# Tuning a nanobody against a HIT domain protein

The starting design was a nanobody docked on a HIT domain-containing protein from Alphaproteobacteria. All structures and outcomes here were computed, and none has been confirmed by experiment. Numbering runs sequentially along each chain, with no antibody scheme.

Target: MDRRLLDVSYPVVELETAVVRLWRDFTHPGRALLIPLAEVREIHDLEAEDYFLLMAELRRLSRVLARLYQADKMNLACFGNQVPWLHWHVIPRRRDDAQWPLSVWEELPDPSPVDDEVLAEHAERLHWALLDDDGEMS

Starting nanobody: EVQLVESGGGLVQPGGSLRLSCVGSGRSLSDFDLGWYRQAPGQEPEFLARILRLGRIYYADSVKGRFTISRDLAKSTVYLQMDYLKPEDTAVYYCNALNTMEDYEAWGQGTQVTVSS

In silico complex, binder last:
Amino acid sequence: MDRRLLDVSYPVVELETAVVRLWRDFTHPGRALLIPLAEVREIHDLEAEDYFLLMAELRRLSRVLARLYQADKMNLACFGNQVPWLHWHVIPRRRDDAQWPLSVWEELPDPSPVDDEVLAEHAERLHWALLDDDGEMS
Amino acid sequence: EVQLVESGGGLVQPGGSLRLSCVGSGRSLSDFDLGWYRQAPGQEPEFLARILRLGRIYYADSVKGRFTISRDLAKSTVYLQMDYLKPEDTAVYYCNALNTMEDYEAWGQGTQVTVSS
């Protein structure tokens, strides 16, 4: 796994096809990475079955983050110009956030990192919410 | 930490088969996504196959249908069965253990595979 993805994020959970990691800078709390464990560069390099399973996990992550962080909109982005290992940014947006209505890549604000303790608390909450959204019954 | 040792490499004729083994020690292989890579001199490492902790398997297009990854967790071993070998499969083959929850990755020392008459 490319260390540039690991260095900017905090581990949350390994799903069936991908890992979920939480972005360390909290300019947009709940910003996450979805990183397929298939080492491919492009979505069209995935077999159809793997693509559908990955998209189901992306959809689930987006729904859970929107709920947990009370998003007004979700932004989903997949680039790879610097880090070619396929990955998505999954970003809860709020109308009062620092960059609304711009993308998070425009007019970059000063960094807002948080302590590992805060990251761990958010990661645990996200992990549990992903399990519940998978249809778990009490 | 986990230590990985590959074996089963060697010289084989084109069209032949080899089975590589990778034995892990120090820690259970059930904690890892397990993979095989290869590298020819002067080339970047090439991903070949991975078996995820939860059991899903991926193959690179270059080896799909010819190579098969498997594991025996009770024997702390991951395997690569290689069939219909070609001269371009000549490389050093590496076993890999990945745990992204711990930001941890381990590699074996490699085993040479040479496909030539």

The nanobody's CDR2 lay across the target's L37 and A38, with its arginines R53 and R56 reaching the target's acidic E14, E16 and D50. CDR3 met the target's N-terminal region, where binder M101 rested on target P11, V12 and V13. From the framework, Y37 and F47 touched target E39, and K64 paired with target E47.

Each round changed the parent sequence, meaning the best design up to that point.

## Round 1: T100V

In CDR3, T100 touched target M1 and made a backbone hydrogen bond to target R21. Valine came out ahead in the prediction and was carried forward. It packed against the target's M1, E14 and V19, though the backbone bond was gone, and binder R50 gained a salt bridge to target E39. Trading a hydroxyl for a methyl probably suited this partly hydrophobic patch.

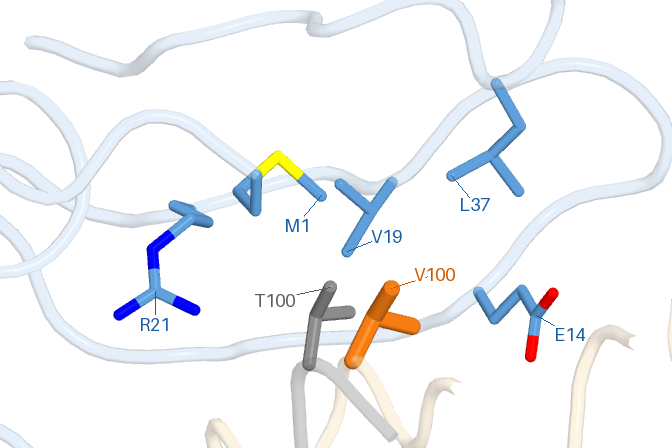
T100V near target M1, E14, V19 and R21, with the old side chain gray, the new one orange and target residues blue. These views use one predicted model apiece and draw its polar contacts as dashes; the text goes by what most predictions agree on, which may be fewer bonds.

## Round 2: R53N+Y58E

In CDR2, R53 formed a salt bridge with target E14, while Y58 lay against target L37, A38 and D50. Predicted binding was sharply reduced, and no reliable pose emerged. Removing a positive charge and adding a negative one plausibly clashed with this acidic surface.

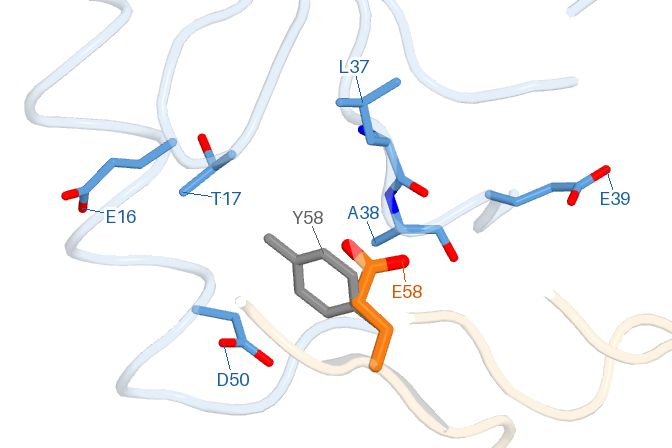
Y58E laid onto the parent's pose, near target L37, A38 and D50.

## Round 3: R50W+M101Y

CDR2's R50 bonded to the target's L37 backbone and E39 side chain, and CDR3's M101 covered target P11 to V13. The pair was predicted to destabilize the complex severely, leaving the binder's placement uncertain. Lost charge pairing or crowding by either ring could have been responsible.

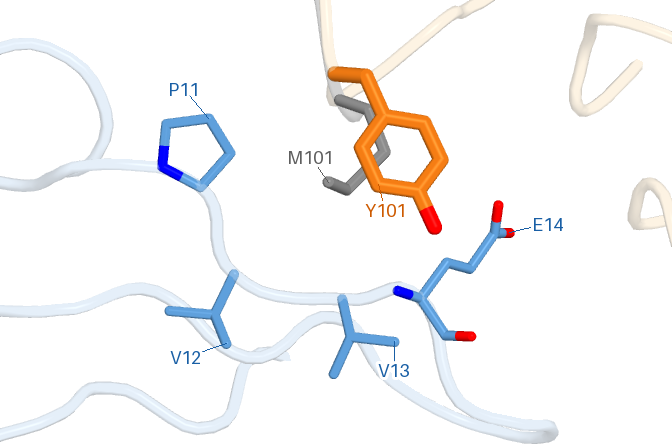
M101Y laid onto the parent's pose, beside target P11 to E14.

## Round 4: L54H

L54 in CDR2 only brushed target E14, L15 and E16. Histidine came out behind in the prediction. It grazed only target L15, while binder V100 lost target M1 and binder D103 picked up target P11. These small shifts offered no clear explanation.

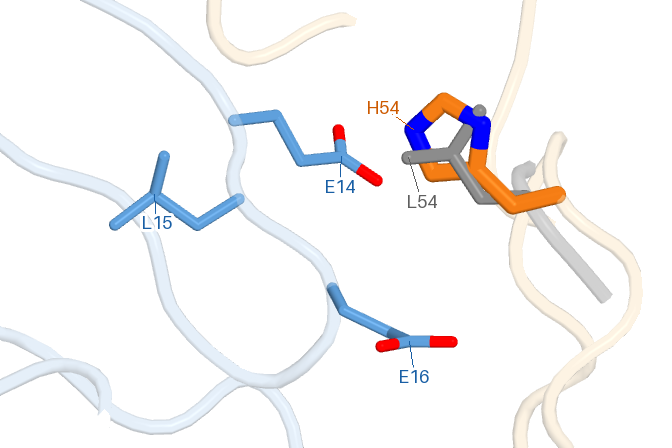
L54H beside target E14, L15 and E16.

## Round 5: S28T

S28 in CDR1 had no lasting contact with the target. Predicted binding was essentially unchanged, and the parent sequence stayed. Threonine also remained clear of the target, so its extra methyl presumably mattered little.

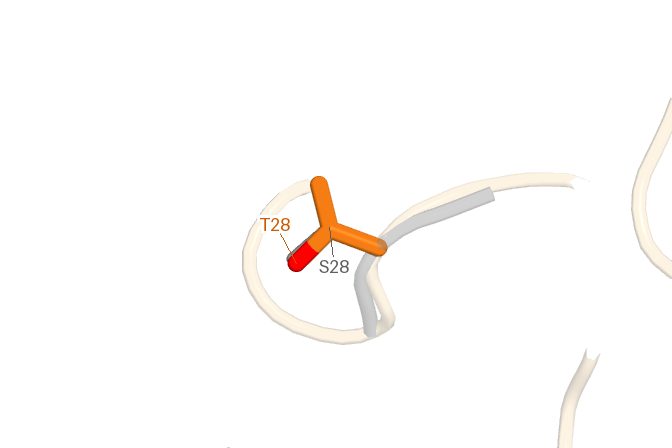
S28T, with no target residue close enough to draw.

## Round 6: Y58H

The parent's Y58 spanned target L37, A38 and D50. With histidine, the design was expected to be a weaker binder. The smaller ring kept target A38 and hydrogen-bonded to target D50, and binder R56 gained a salt bridge to target E49. However, H58 no longer packed on target L37, a loss that apparently outweighed those polar gains.

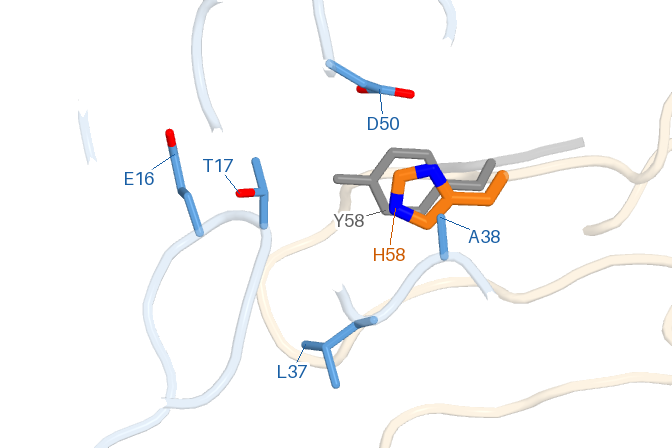
Y58H near target L37, A38 and D50.

## Round 7: D103L

D103 in CDR3 touched target L6 and formed a salt bridge with target R21. Leucine was predicted to be very harmful, and the complex had no dependable pose. A neutral side chain cannot balance arginine's charge, which suggests that the salt bridge helped anchor CDR3.

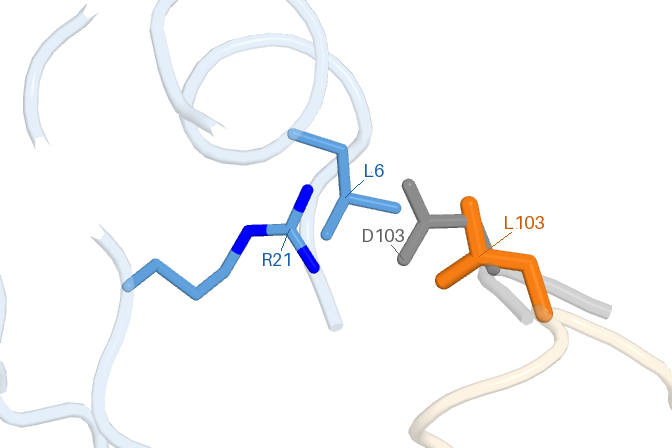
D103L beside target L6 and R21.

## Round 8: Y58E

This change from round 2 now came alone, again replacing the ring on target L37, A38 and D50. It fell far behind in the prediction, with no convincing pose, so it could do the damage without R53N. Glutamate probably both gave up packing and repelled target D50.

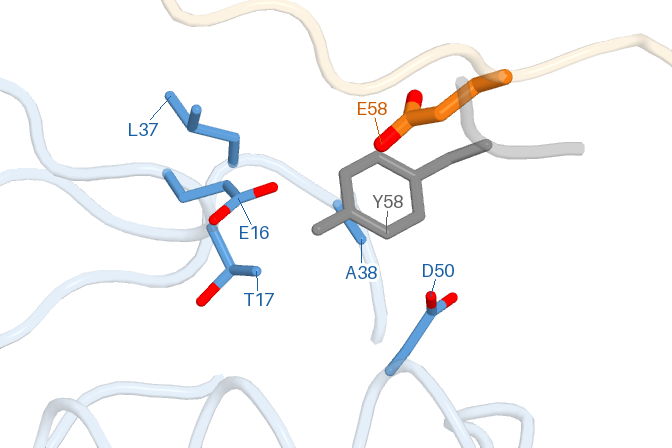
Y58E near target E16, L37, A38 and D50.

## Round 9: R56N

R56 in CDR2 held a salt bridge to target D50. Asparagine cut predicted binding steeply, and the binder's position became uncertain. Short and neutral, it likely could not replace arginine's reach or charge.

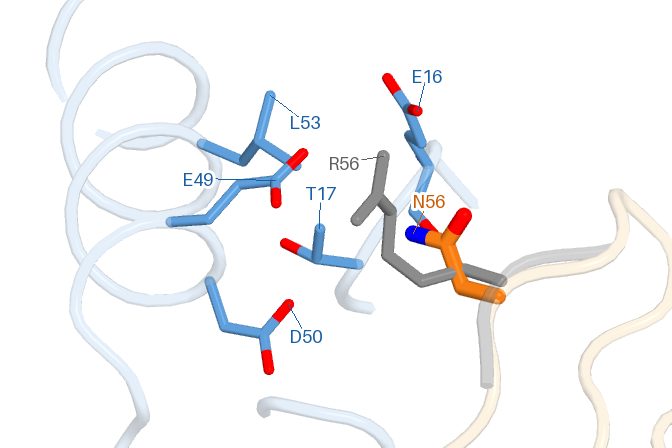
R56N near target E16, E49 and D50.

## Round 10: R56Q+Y58W

Both old residues met target D50, R56 through charge and Y58 through packing that extended to target L37 and A38. The variant was expected to be a much weaker binder and yielded no trustworthy pose. Losing arginine may have been enough, so tryptophan's own effect remained unknown.

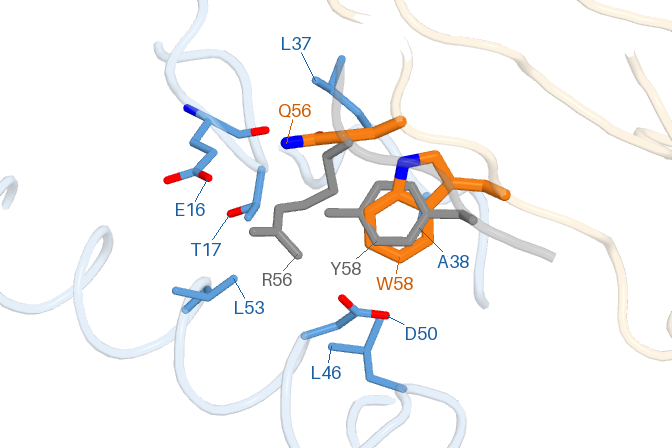
R56Q+Y58W near target E16, L37, A38 and D50.

## Round 11: D33N+V100W

CDR1's D33 sat near the like-charged target E14, and V100 touched target M1, E14 and V19. Together the changes were predicted to stabilize the complex, and both entered the parent sequence.

N33 lightly touched target E14 and L37. W100 spread over target M1, L6, V19, R21 and I35, restoring the backbone bond to R21. Binder L98 and E105 also engaged target M1, although binder R50 lost its bond to the target backbone. Both relieved repulsion and broader hydrophobic packing were plausible causes, but neither change was tested alone.

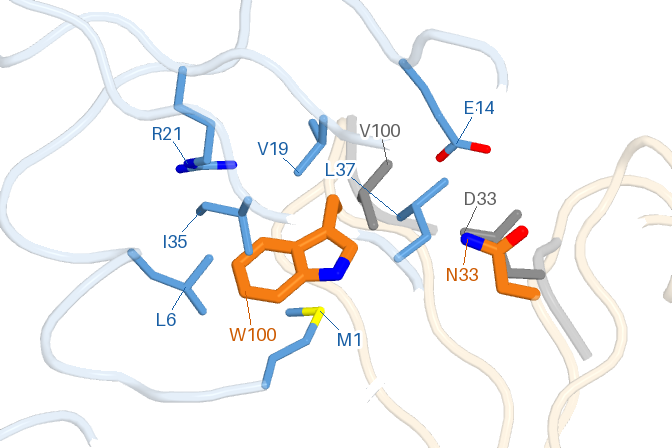
D33N+V100W among target M1, L6, E14, V19, R21, I35 and L37.

## Round 12: N33L+Y104W

N33 skimmed target E14 and L37, while CDR3's Y104 just reached target M1. Predicted binding was reduced. L33 packed on target L37, W104 still only grazed target M1, and binder W100 added target L5. The contacts did not explain the decline, though leucine may be a poor neighbor for target E14.

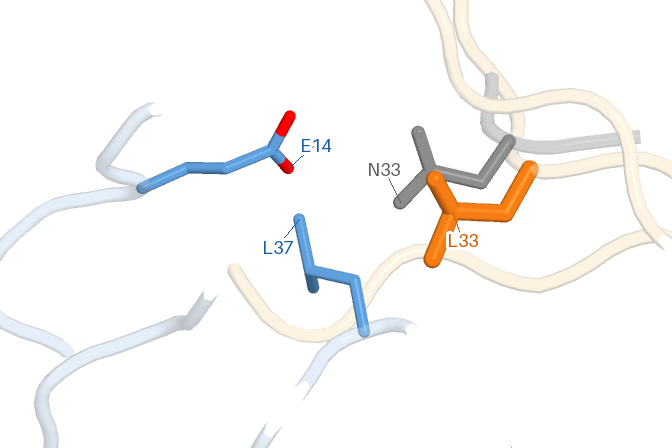
N33L beside target E14 and L37.

## Round 13: L52F+L98T

CDR2's L52 rested on target L37, and CDR3's L98 on target M1. This pair came out far behind in the prediction. F52 kept its contact, T98 left the target, and the pose shifted: binder W100 gained target P11 to V13, while binder Y37 and F47 lost target E39. Extra bulk at 52 or lost packing at 98 may have unseated the framework.

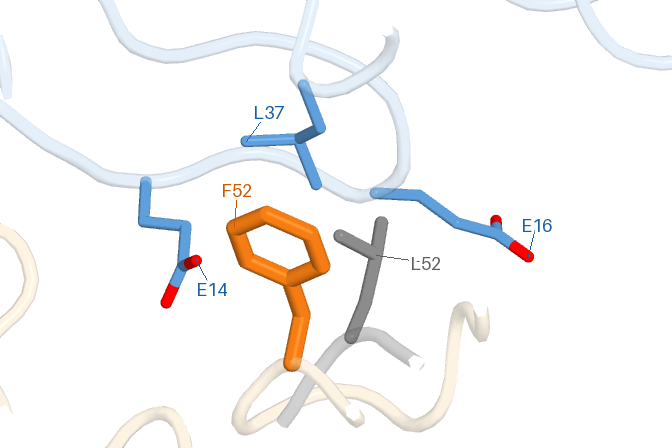
L52F near target E14, E16 and L37.

## Round 14: E105Y

E105 in CDR3 hydrogen-bonded to the backbone of target M1. Tyrosine was predicted to be strongly harmful. It packed on that methionine without the hydrogen bond, and binder D103 lost target L6, although binder R50 regained the target's L37 backbone. An acidic side chain may suit the target's positively charged amino terminus better than a ring does.

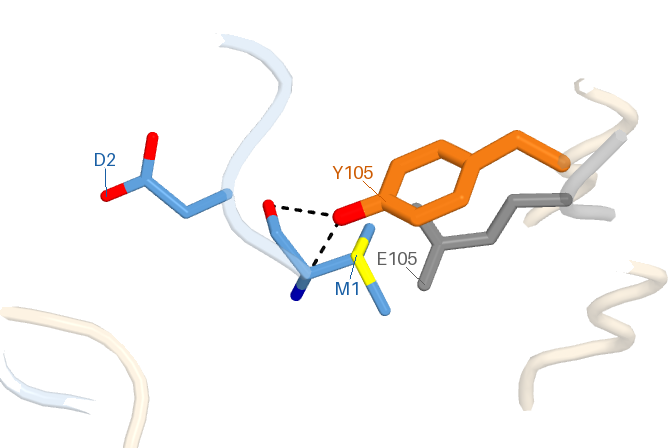
E105Y beside target M1 and D2.

## Round 15: R56S

In this parent, R56 packed on target E16 and formed salt bridges with both it and target D50. With serine, the design was expected to be a far weaker binder, and no credible pose was found. Like the earlier neutral replacements, this pointed to a need for a long, positive side chain.

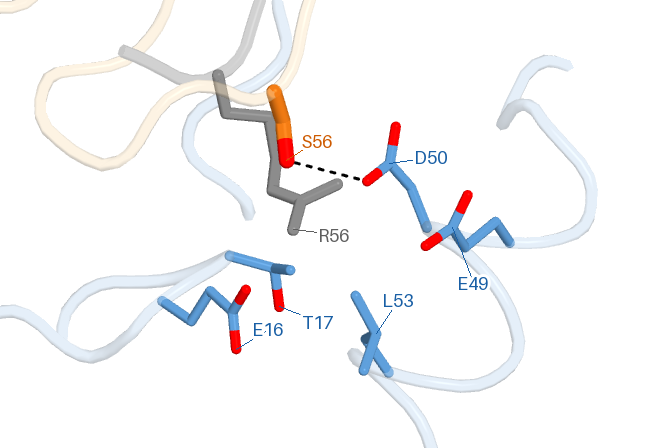
R56S near target E16, E49 and D50.

## Round 16: L52T

L52 still lay against target L37. Threonine improved predicted binding and was kept. It preserved that contact, while binder R50 recovered its bond to the target's L37 backbone and binder W100 reached target L5. The smaller side chain may have let the loops settle closer.

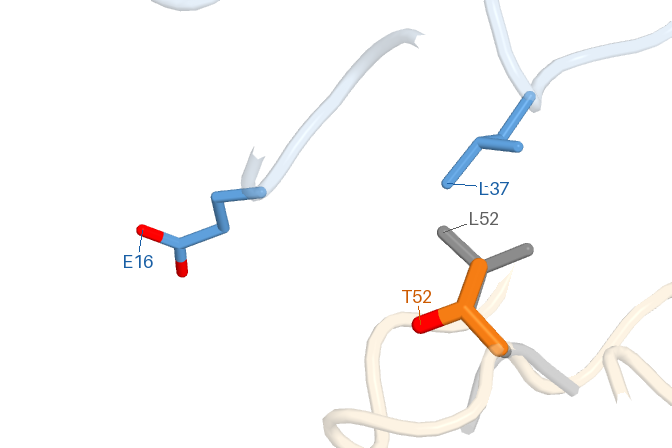
L52T beside target E16 and L37.

## The final design

The best design overall carried D33N+L52T+T100W relative to the start. It came out far ahead of that start in the prediction, with a confidently modelled interface in which binder N33 hydrogen-bonded to target E14.

Final nanobody: EVQLVESGGGLVQPGGSLRLSCVGSGRSLSDFNLGWYRQAPGQEPEFLARITRLGRIYYADSVKGRFTISRDLAKSTVYLQMDYLKPEDTAVYYCNALNWMEDYEAWGQGTQVTVSS

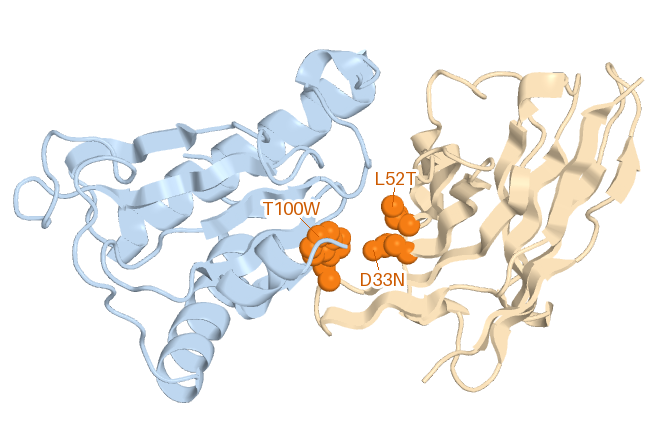
The whole final complex, with the target pale blue, the binder pale orange and side chains that differ from the start as orange spheres.

## What this target wants

The predictions favored matched charges. Binder R56 faced target E16 and D50, D103 paired with target R21, and E105 held the backbone of target M1; every replacement tried at these positions fared much worse. Binder R50 and R53 also met target acids, but were only changed in pairs.

For packing, the predictions favored tyrosine at binder position 58 and compact threonine at 52, both over target L37. They also favored a hydrophobic side chain at 100. The best design placed tryptophan there, against target M1, L5, L6, V19, I35 and W85, a change that arrived together with neutral asparagine at 33.

The predictions argued against putting an acid at binder position 58, removing the charges at 56, 103 or 105, and combining changes that pull the framework off target E39.